Side-chain replacements in a minibinder against an ArpU family regulator

The surface covered by the binder was a largely helical face of an ArpU family phage packaging/lysis transcriptional regulator from Lysinibacillus. It was rich in lysine and arginine, with aromatic side chains among them and loops along its edge. The binder was an 82-residue design with three helices. All structures and outcomes below came from computational prediction, and real binding may differ.

Target: MKIRHIQLVDEKLTRKAVEEKIEKYRMYLLTVPADYLSKITASYSLAPANSDQFNSKTENAAIKRVEFELAREKYFNWMHKGLMSLKEDERQIIVRRYLQLETEYDIDIWMDLSIGKTKYYKKKWQAVLRLAFALKIEVYQQDRNEVS

Starting binder: DELIEEMLELVEEIKEEFFDVMEKIDEAILEIFKEAKKSKDGKDKDELEDLFEYLENDVFDEEFYDNFFDFIDDLKNLIVNL

Predicted starting complex, target first:
């Protein structure tokens, strides 16, 4: 089967996909204890060591808590891995603008990076698209002519 | 076909021209800020600072650039579906 040579990314839908993943990342950040962000030794909170059989609801709640924390850690690792494929300035922009508890304004970032406003937004857009590819969440413009 | 590829190339040229124009607009807005710094009249200084902040925060904000990128993407999508 031969695919058309012109395969365009749907940049609008791809950006929306990245925005959704960023939103989820931020929701997870709100659940992280403040000291966890500066120290990576919270693994002992992932498994209750001793649970008596007083109440199966209590044991189920502990299991669900551990499962949530593991899912959160897995999500952070996935996002951080994608970020490592970005150029250094691109990564700074995405992290500082979107992926911190106290995010920065665009103007503060471009002034600190000593780049112009237009170049900043161009880099930010490129960073979002490149992150989408790194996370493998890009959306293609698959038109109706390719449906069979 | 070859016409579709030519139209997509023109869209990329439009994007390049947009960025070139916006860089010139960035420079013009910075001149407003510089004039505010040179003003000896407090009222004129405040008006220039207000204009600078309006252009930076309300006119040429993130949404402005996002809308342009969306427009370009919509245009490419229309072209590919011809």
């Amino acid at each position: 089967m031969k695919i058309r040579h012109i395969q365009l990314v749907d940049e609008k839908l791809t950006r929306k996909a990245v925005e959704e993943k960023i939103e989820k990342y931020r929701m997870y950040l709100l659940t992280v204890p403040a000291d966890y962000l500066s120290k990576i030794t919270a693994s002992y909170s992932l498994a209750p060591a001793n649970s008596d059989q007083f109440n199966s609801k209590t044991e189920n709640a502990a299991i669900k808590r551990v499962e949530f924390e593991l899912a959160r850690e897995k999500y952070f690792n996935w996002m951080h891995k994608g970020l490592m494929s970005l150029k250094e300035d691109e990564r700074q922009i995405i992290v500082r603008r979107y992926l911190q508890l106290e995010t920065e304004y665009d103007i503060d970032i471009w002034m600190d990076l000593s780049i112009g406003k237009t170049k900043y937004y161009k880099k930010k857009w490129q960073a979002v698209l490149r992150l989408a590819f790194a996370l493998k969440i890009e959306v293609y413009q698959q038109d109706r002519n390719e449906v069979s | 076909d070859e016409l579709i590829e030519e139209m997509l190339e023109l869209v990329e040229e439009i994007k390049e021209e947009f960025f070139d124009v916006m860089e010139k607009i960035d420079e013009a807005i910075l001149e407003i800020f510089k004039e505010a710094k040179k003003s000896k009249d407090g009222k004129d200084k405040d008006e220039l600072e207000d204009l600078f902040e309006y252009l930076e925060n309300d006119v040429f904000d993130e949404e402005f650039y996002d809308n342009f990128f969306d427009f370009i993407d919509d245009l490419k999508n229309l072209i590919v579906n011809l």

Each mutant was made from, and compared with, the current lead, which at first was the starting binder.

1. With E23L, in the binder's first helix, predicted affinity fell. Leucine lay against target Thr118 and Lys119 as glutamate had, but offered no negative charge beside the lysine. Farther away, binder Glu62 lost its salt bridge to target Arg97 and its hydrogen bond to target Tyr98. A hydrocarbon side chain seemed a poorer match for this polar spot.

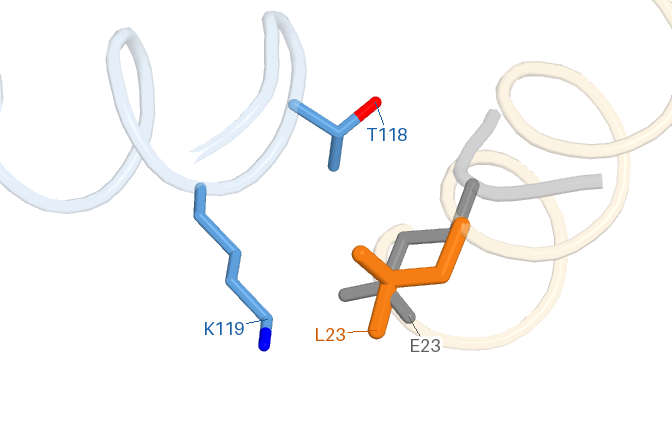
E23L beside target Thr118 and Lys119, with the old side chain in gray, the new one in orange and target residues in blue. The close-ups each come from a single predicted structure, whose polar contacts are dashed; the description keeps to bonds found in a majority of the models.

2. The replacement Y65I, in the third helix, made the modelled interaction much weaker. Tyrosine had rested against target Thr118 and Tyr121 and hydrogen-bonded to the threonine. Isoleucine, shorter and lacking a hydroxyl, reached only Tyr121, and binder Glu62 again lost target Arg97 and Tyr98. Both the reach and the polar tip of tyrosine probably mattered.

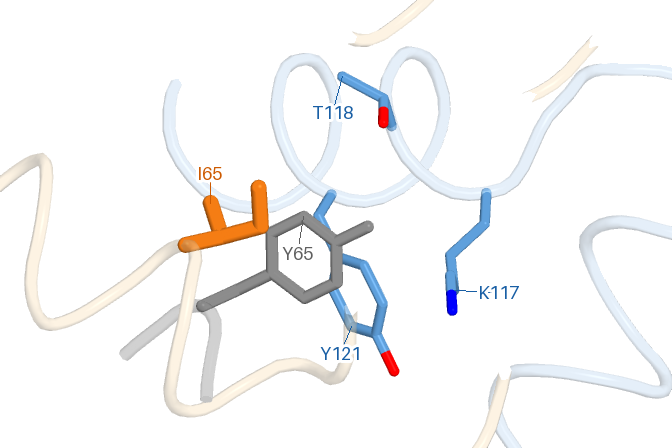
Y65I with target Lys117, Thr118 and Tyr121.

3. The D61G mutant, altered in the loop before the third helix, was predicted to bind better and became the current lead. Aspartate had only grazed target Lys117 and Tyr121, and glycine merely brushed the latter. Binder Asp26, however, gained a salt bridge to Lys117, while binder Glu56 gave up a backbone hydrogen bond to that lysine and gained contact with target Trp110. Glycine's flexibility may have let these residues settle more favorably.

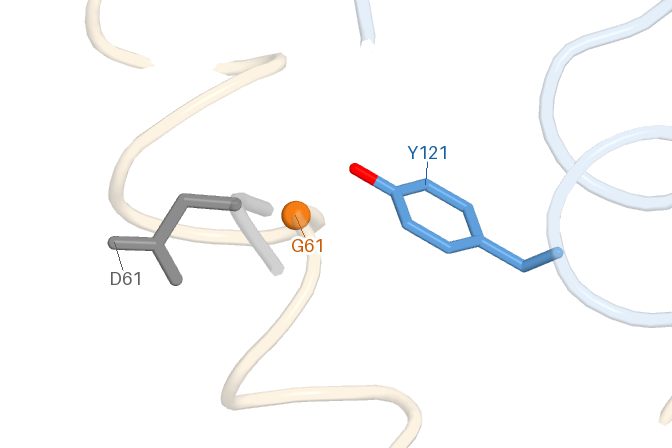
D61G near target Tyr121.

4. N77S, late in the third helix, left predicted affinity about the same, and the current lead was retained. Asparagine had leaned on target Gln141, whereas serine hydrogen-bonded to it. One modest contact apparently substituted for another.

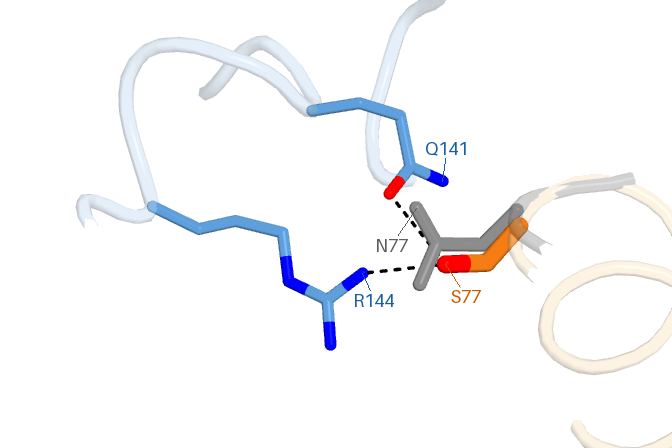
N77S with target Gln141 and Arg144.

5. Combining E5I with N77S made no appreciable difference to the modelled interaction. Binder Glu5, in the first helix, had formed a salt bridge with target Arg4, while isoleucine only skimmed target Ile6. Serine again bonded to target Gln141. Since N77S alone had been neutral, the salt bridge appeared dispensable.

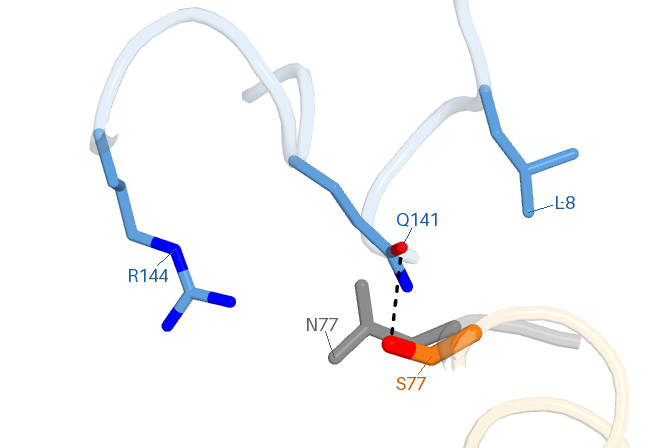
N77S with target Leu8, Gln141 and Arg144.

6. Predicted affinity fell sharply for the mutant carrying D1G and E56R. Glycine lost the contact between the binder's first residue and target Arg4. In the second helix, Glu56 had touched target Trp110 and paired with target Lys117; arginine kept neither the tryptophan contact nor the salt bridge, although its backbone bonded to the lysine. Binder Asp26 also lost contacts. Charge reversal was a plausible cause, but this pair could not separate the two replacements.

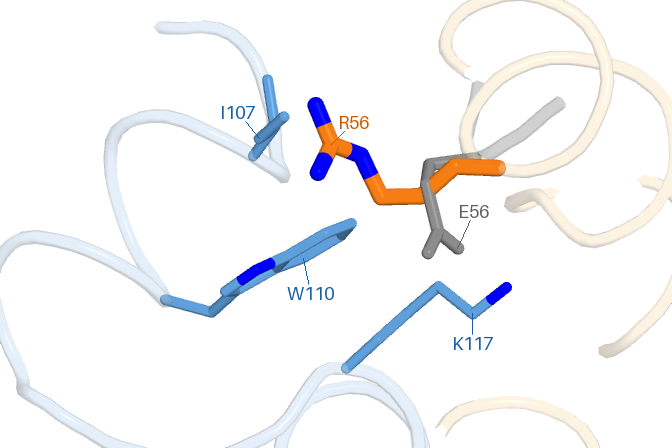
E56R with target Ile107, Trp110 and Lys117.

7. With K15R and F69M together, the modelled interaction got stronger, and this mutant became the current lead. Binder Lys15, in the first helix, had made no lasting contact, but arginine formed a salt bridge with target Glu11 and lay against target Trp125. Methionine, in the third helix, touched Trp125 as phenylalanine had. Arginine's long, flat-ended side chain could suit an acid and an aromatic ring at once, though neither replacement was tried alone.

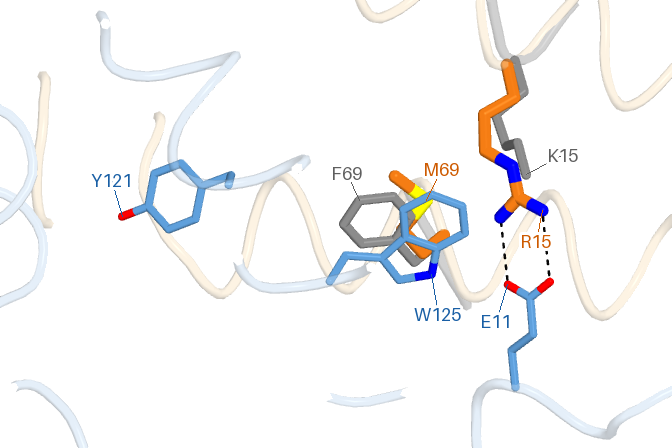
K15R and F69M with target Glu11, Tyr121 and Trp125.

8. The mutant with Y65N and D73H, both in the third helix, was predicted to bind far worse. Asparagine kept target Tyr121 but lost tyrosine's contacts with target Lys117 and Thr118. Binder Asp73 had hydrogen-bonded to target Gln141 and the backbone of target Glu11 and Lys12; histidine abandoned those bonds for one to target Asp10. Removing an acid from beside Asp10 and Glu11 evidently did not offset the combined losses.

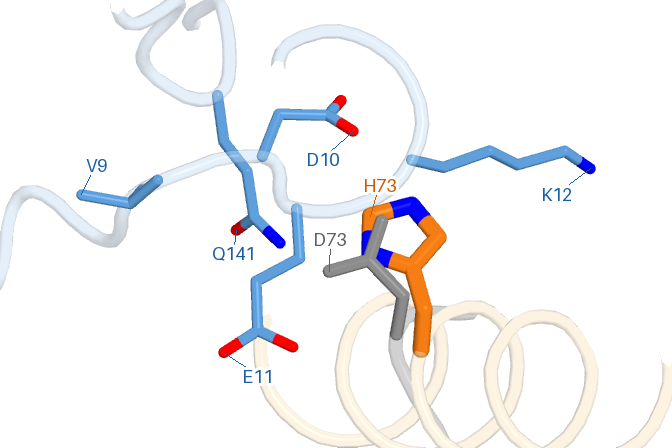
D73H with target Asp10, Glu11, Lys12 and Gln141.

9. After L78E, in the third helix, predicted affinity was essentially unchanged. Neither leucine nor glutamate made steady contact with the target, which probably explained the tolerance. A salt bridge appeared between binder Glu23 and target Lys119 without evident benefit.

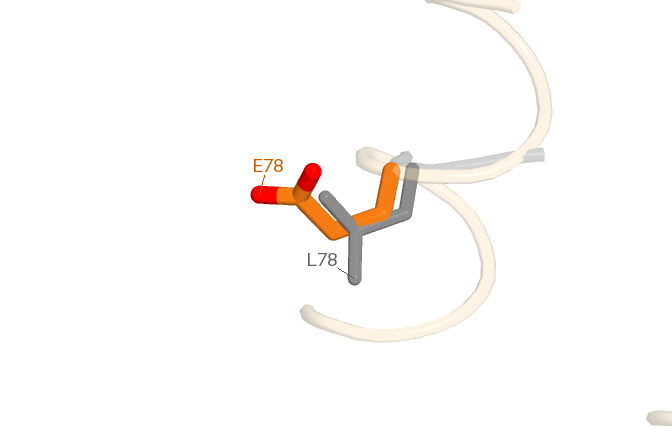
L78E, with no target residue near enough to be drawn.

10. The N77V mutant was predicted to bind about as well as the current lead. Valine rested against target Gln141 as asparagine had, although binder Asp73 lost its hydrogen bonds to that glutamine. Position 77 thus seemed to accept small side chains, polar or not.

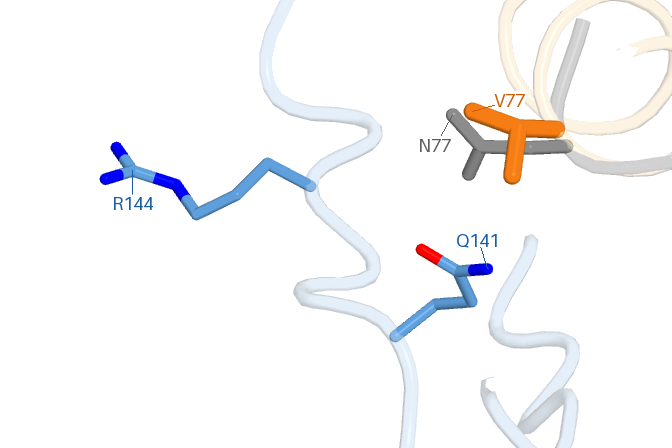
N77V with target Gln141 and Arg144.

11. K76D, in the third helix, weakened the modelled interaction. Lysine had laid its chain against target Leu8 and formed a salt bridge with target Glu11. Aspartate hardly reached the leucine and could not pair with the glutamate, suggesting that this position needed length, positive charge or both.

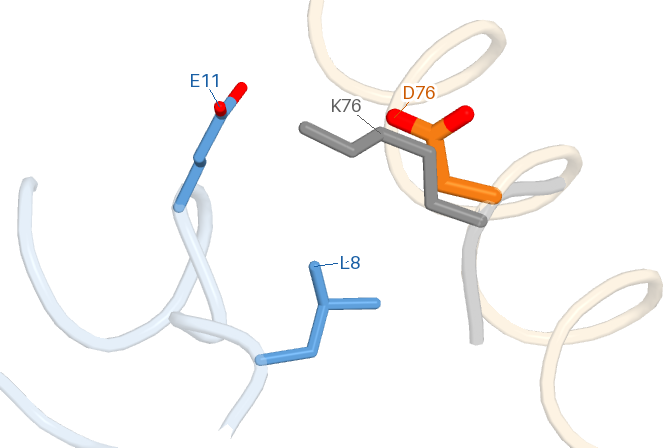
K76D with target Leu8 and Glu11.

12. D26Y, in the first helix, brought a large fall in predicted affinity. Aspartate had formed a salt bridge with target Lys117 and hydrogen bonds to target Thr118, including its backbone. Tyrosine merely lay against the lysine, and binder Met22 also lost contact with Thr118. The bulky, neutral ring apparently could not stand in for a compact carboxylate.

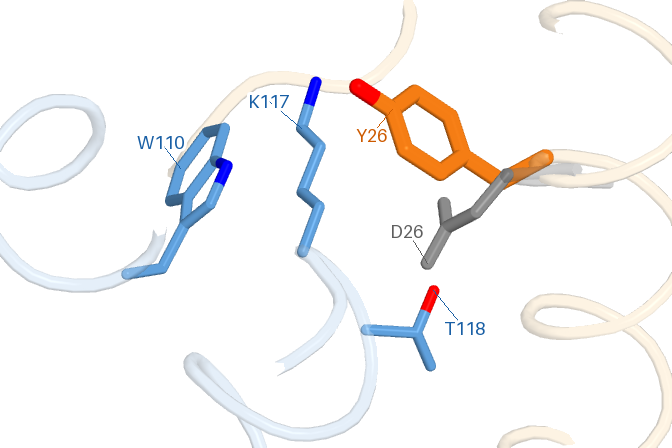
D26Y with target Trp110, Lys117 and Thr118.

13. With V80K, near the binder's C-terminus, the modelled interaction held roughly steady. Lysine preserved valine's contact with target Leu8, bonded to the backbone of target Ile6 and Gln141, and formed a salt bridge with target Asp143. These additions did not earn it the lead, perhaps because polar contacts with loops must compete with water.

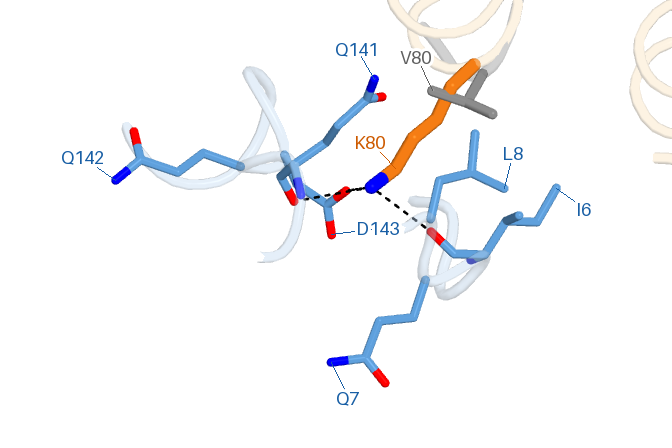
V80K with target Ile6, Leu8, Gln141 and Asp143.

14. Predicted affinity scarcely moved with E23D. Aspartate kept glutamate's contact with target Thr118 and formed a salt bridge with target Lys119, while binder Asp73 lost its bonds to target Gln141. Set beside E23L, this suggested that an acidic group at position 23 mattered more than side-chain length.

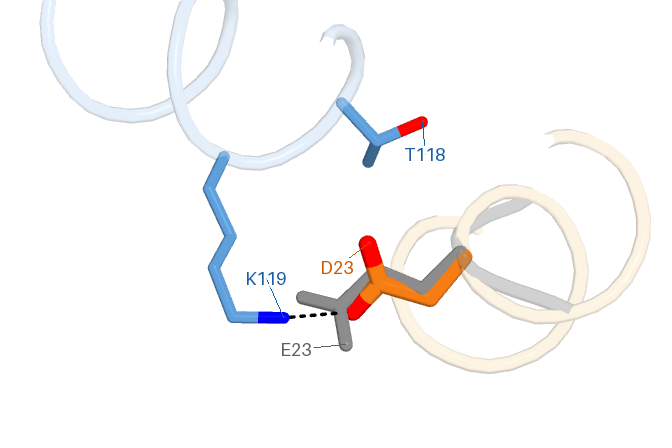
E23D with target Thr118 and Lys119.

15. Pairing G61R with Y65H made the modelled interaction far weaker. Arginine added contact with target Lys117 and Tyr121 but brought a positive charge close to the lysine, and binder Phe60 lost its backbone hydrogen bond there. Histidine touched target Tyr121 and Trp125 but lost Lys117 and Thr118. Either replacement could have contributed.

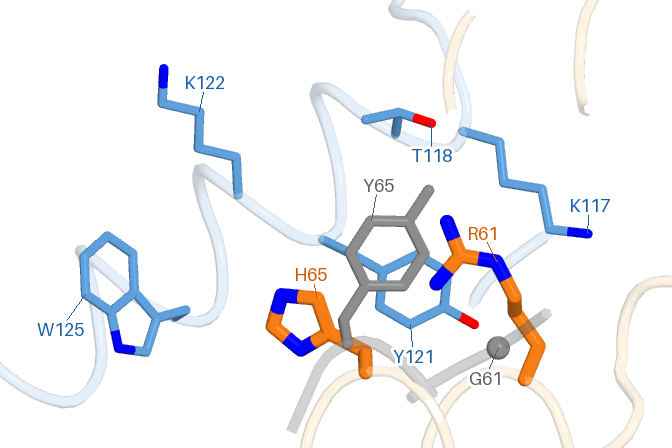
G61R and Y65H with target Lys117, Thr118, Tyr121 and Trp125.

16. Made on its own, E56R was predicted to bind worse. Arginine lay against target Ile107 and Trp110 but lost all of glutamate's contact with target Lys117, and binder Asp26 lost its hydrogen bond to the backbone of target Thr118. This supported the inference that Lys117 favored an acidic partner here.

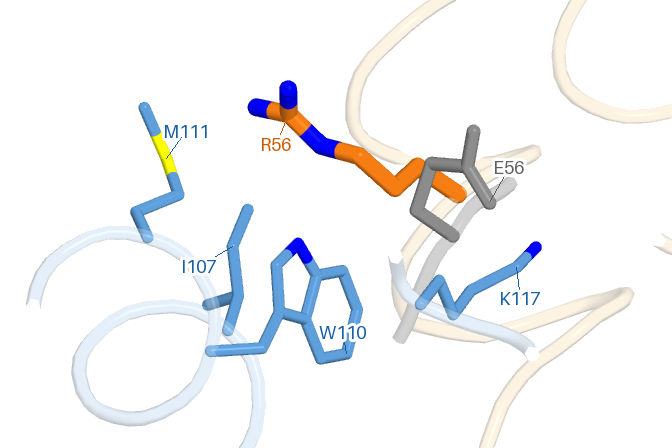
E56R with target Ile107, Trp110 and Lys117.

17. For Y65I combined with D66Q, predicted affinity fell. Isoleucine again touched only target Tyr121. Glutamine, next along the third helix, stayed against target Arg15 but gave up both aspartate's salt bridge to it and an unfavorable approach to target Glu19. The fall was milder than with Y65I alone, but the lead had since changed, so D66Q could not be credited.

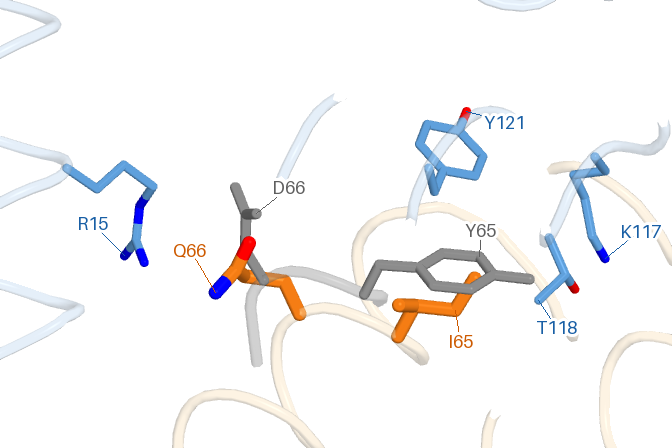
Y65I and D66Q with target Arg15, Lys117, Thr118 and Tyr121.

18. The mutant bearing F60D and D73E was predicted to bind much worse, although its placement on the target was too uncertain for contacts to be read. In the current lead, the backbone of loop residue Phe60 bonded to target Lys117, and Asp73 bonded to the backbone of target Glu11 and Lys12. Losing a large hydrophobic side chain or lengthening the acid might have disturbed either site, but the cause remained unresolved.

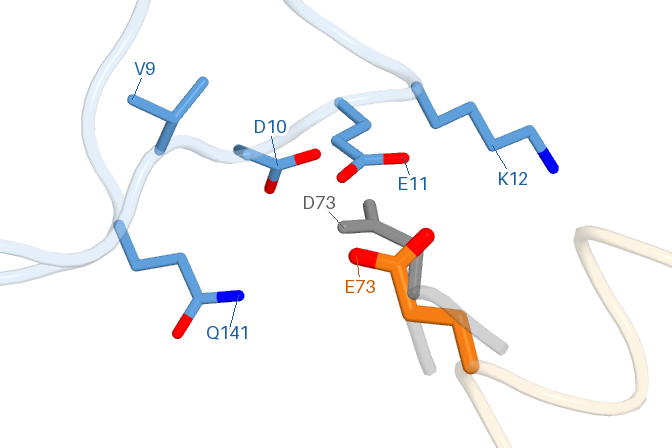
D73E with target Asp10, Glu11, Lys12 and Gln141.

The best design overall was mutant 7, which carried K15R, D61G and F69M. It was predicted to bind better than the starting binder, and its interface was modelled with confidence.

Final binder: DELIEEMLELVEEIREEFFDVMEKIDEAILEIFKEAKKSKDGKDKDELEDLFEYLENDVFGEEFYDNFMDFIDDLKNLIVNL

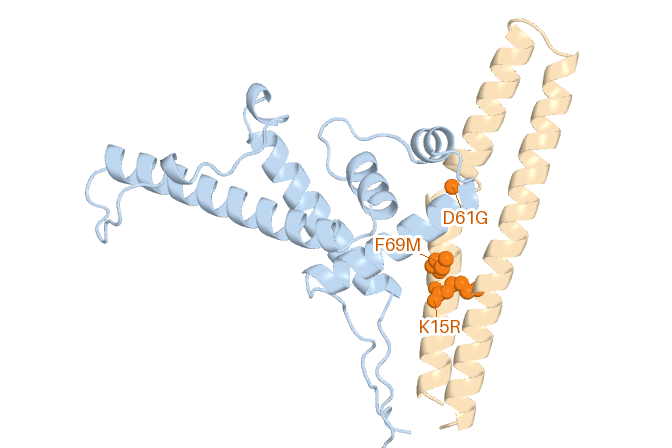
The final complex, with the target in pale blue, the binder in pale orange and side chains that differ from the start as orange spheres.

The predictions favored a binder anchored on target Lys117, Thr118 and Tyr121. Binder Asp26 supplied a short, hydrogen-bonding acid, Glu56 another partner for the lysine, and Tyr65 an aromatic ring with a hydroxyl; every mutant lacking that tyrosine fared worse. Glycine was preferred to aspartate at binder position 61, and either acid suited position 23, beside target Lys119. Around target Leu8, Glu11 and Trp125, the models favored the long, basic binder Lys76 and the combination of binder Arg15 and Met69. Binder Phe60 and Asp73 seemed best retained, though neither was changed alone, while positions 5, 77, 78 and 80 tolerated the replacements tried. The changes to avoid, by these predictions, were a bulky ring at 26, a smaller side chain at 65, leucine at 23 and charge reversal at 56 or 76.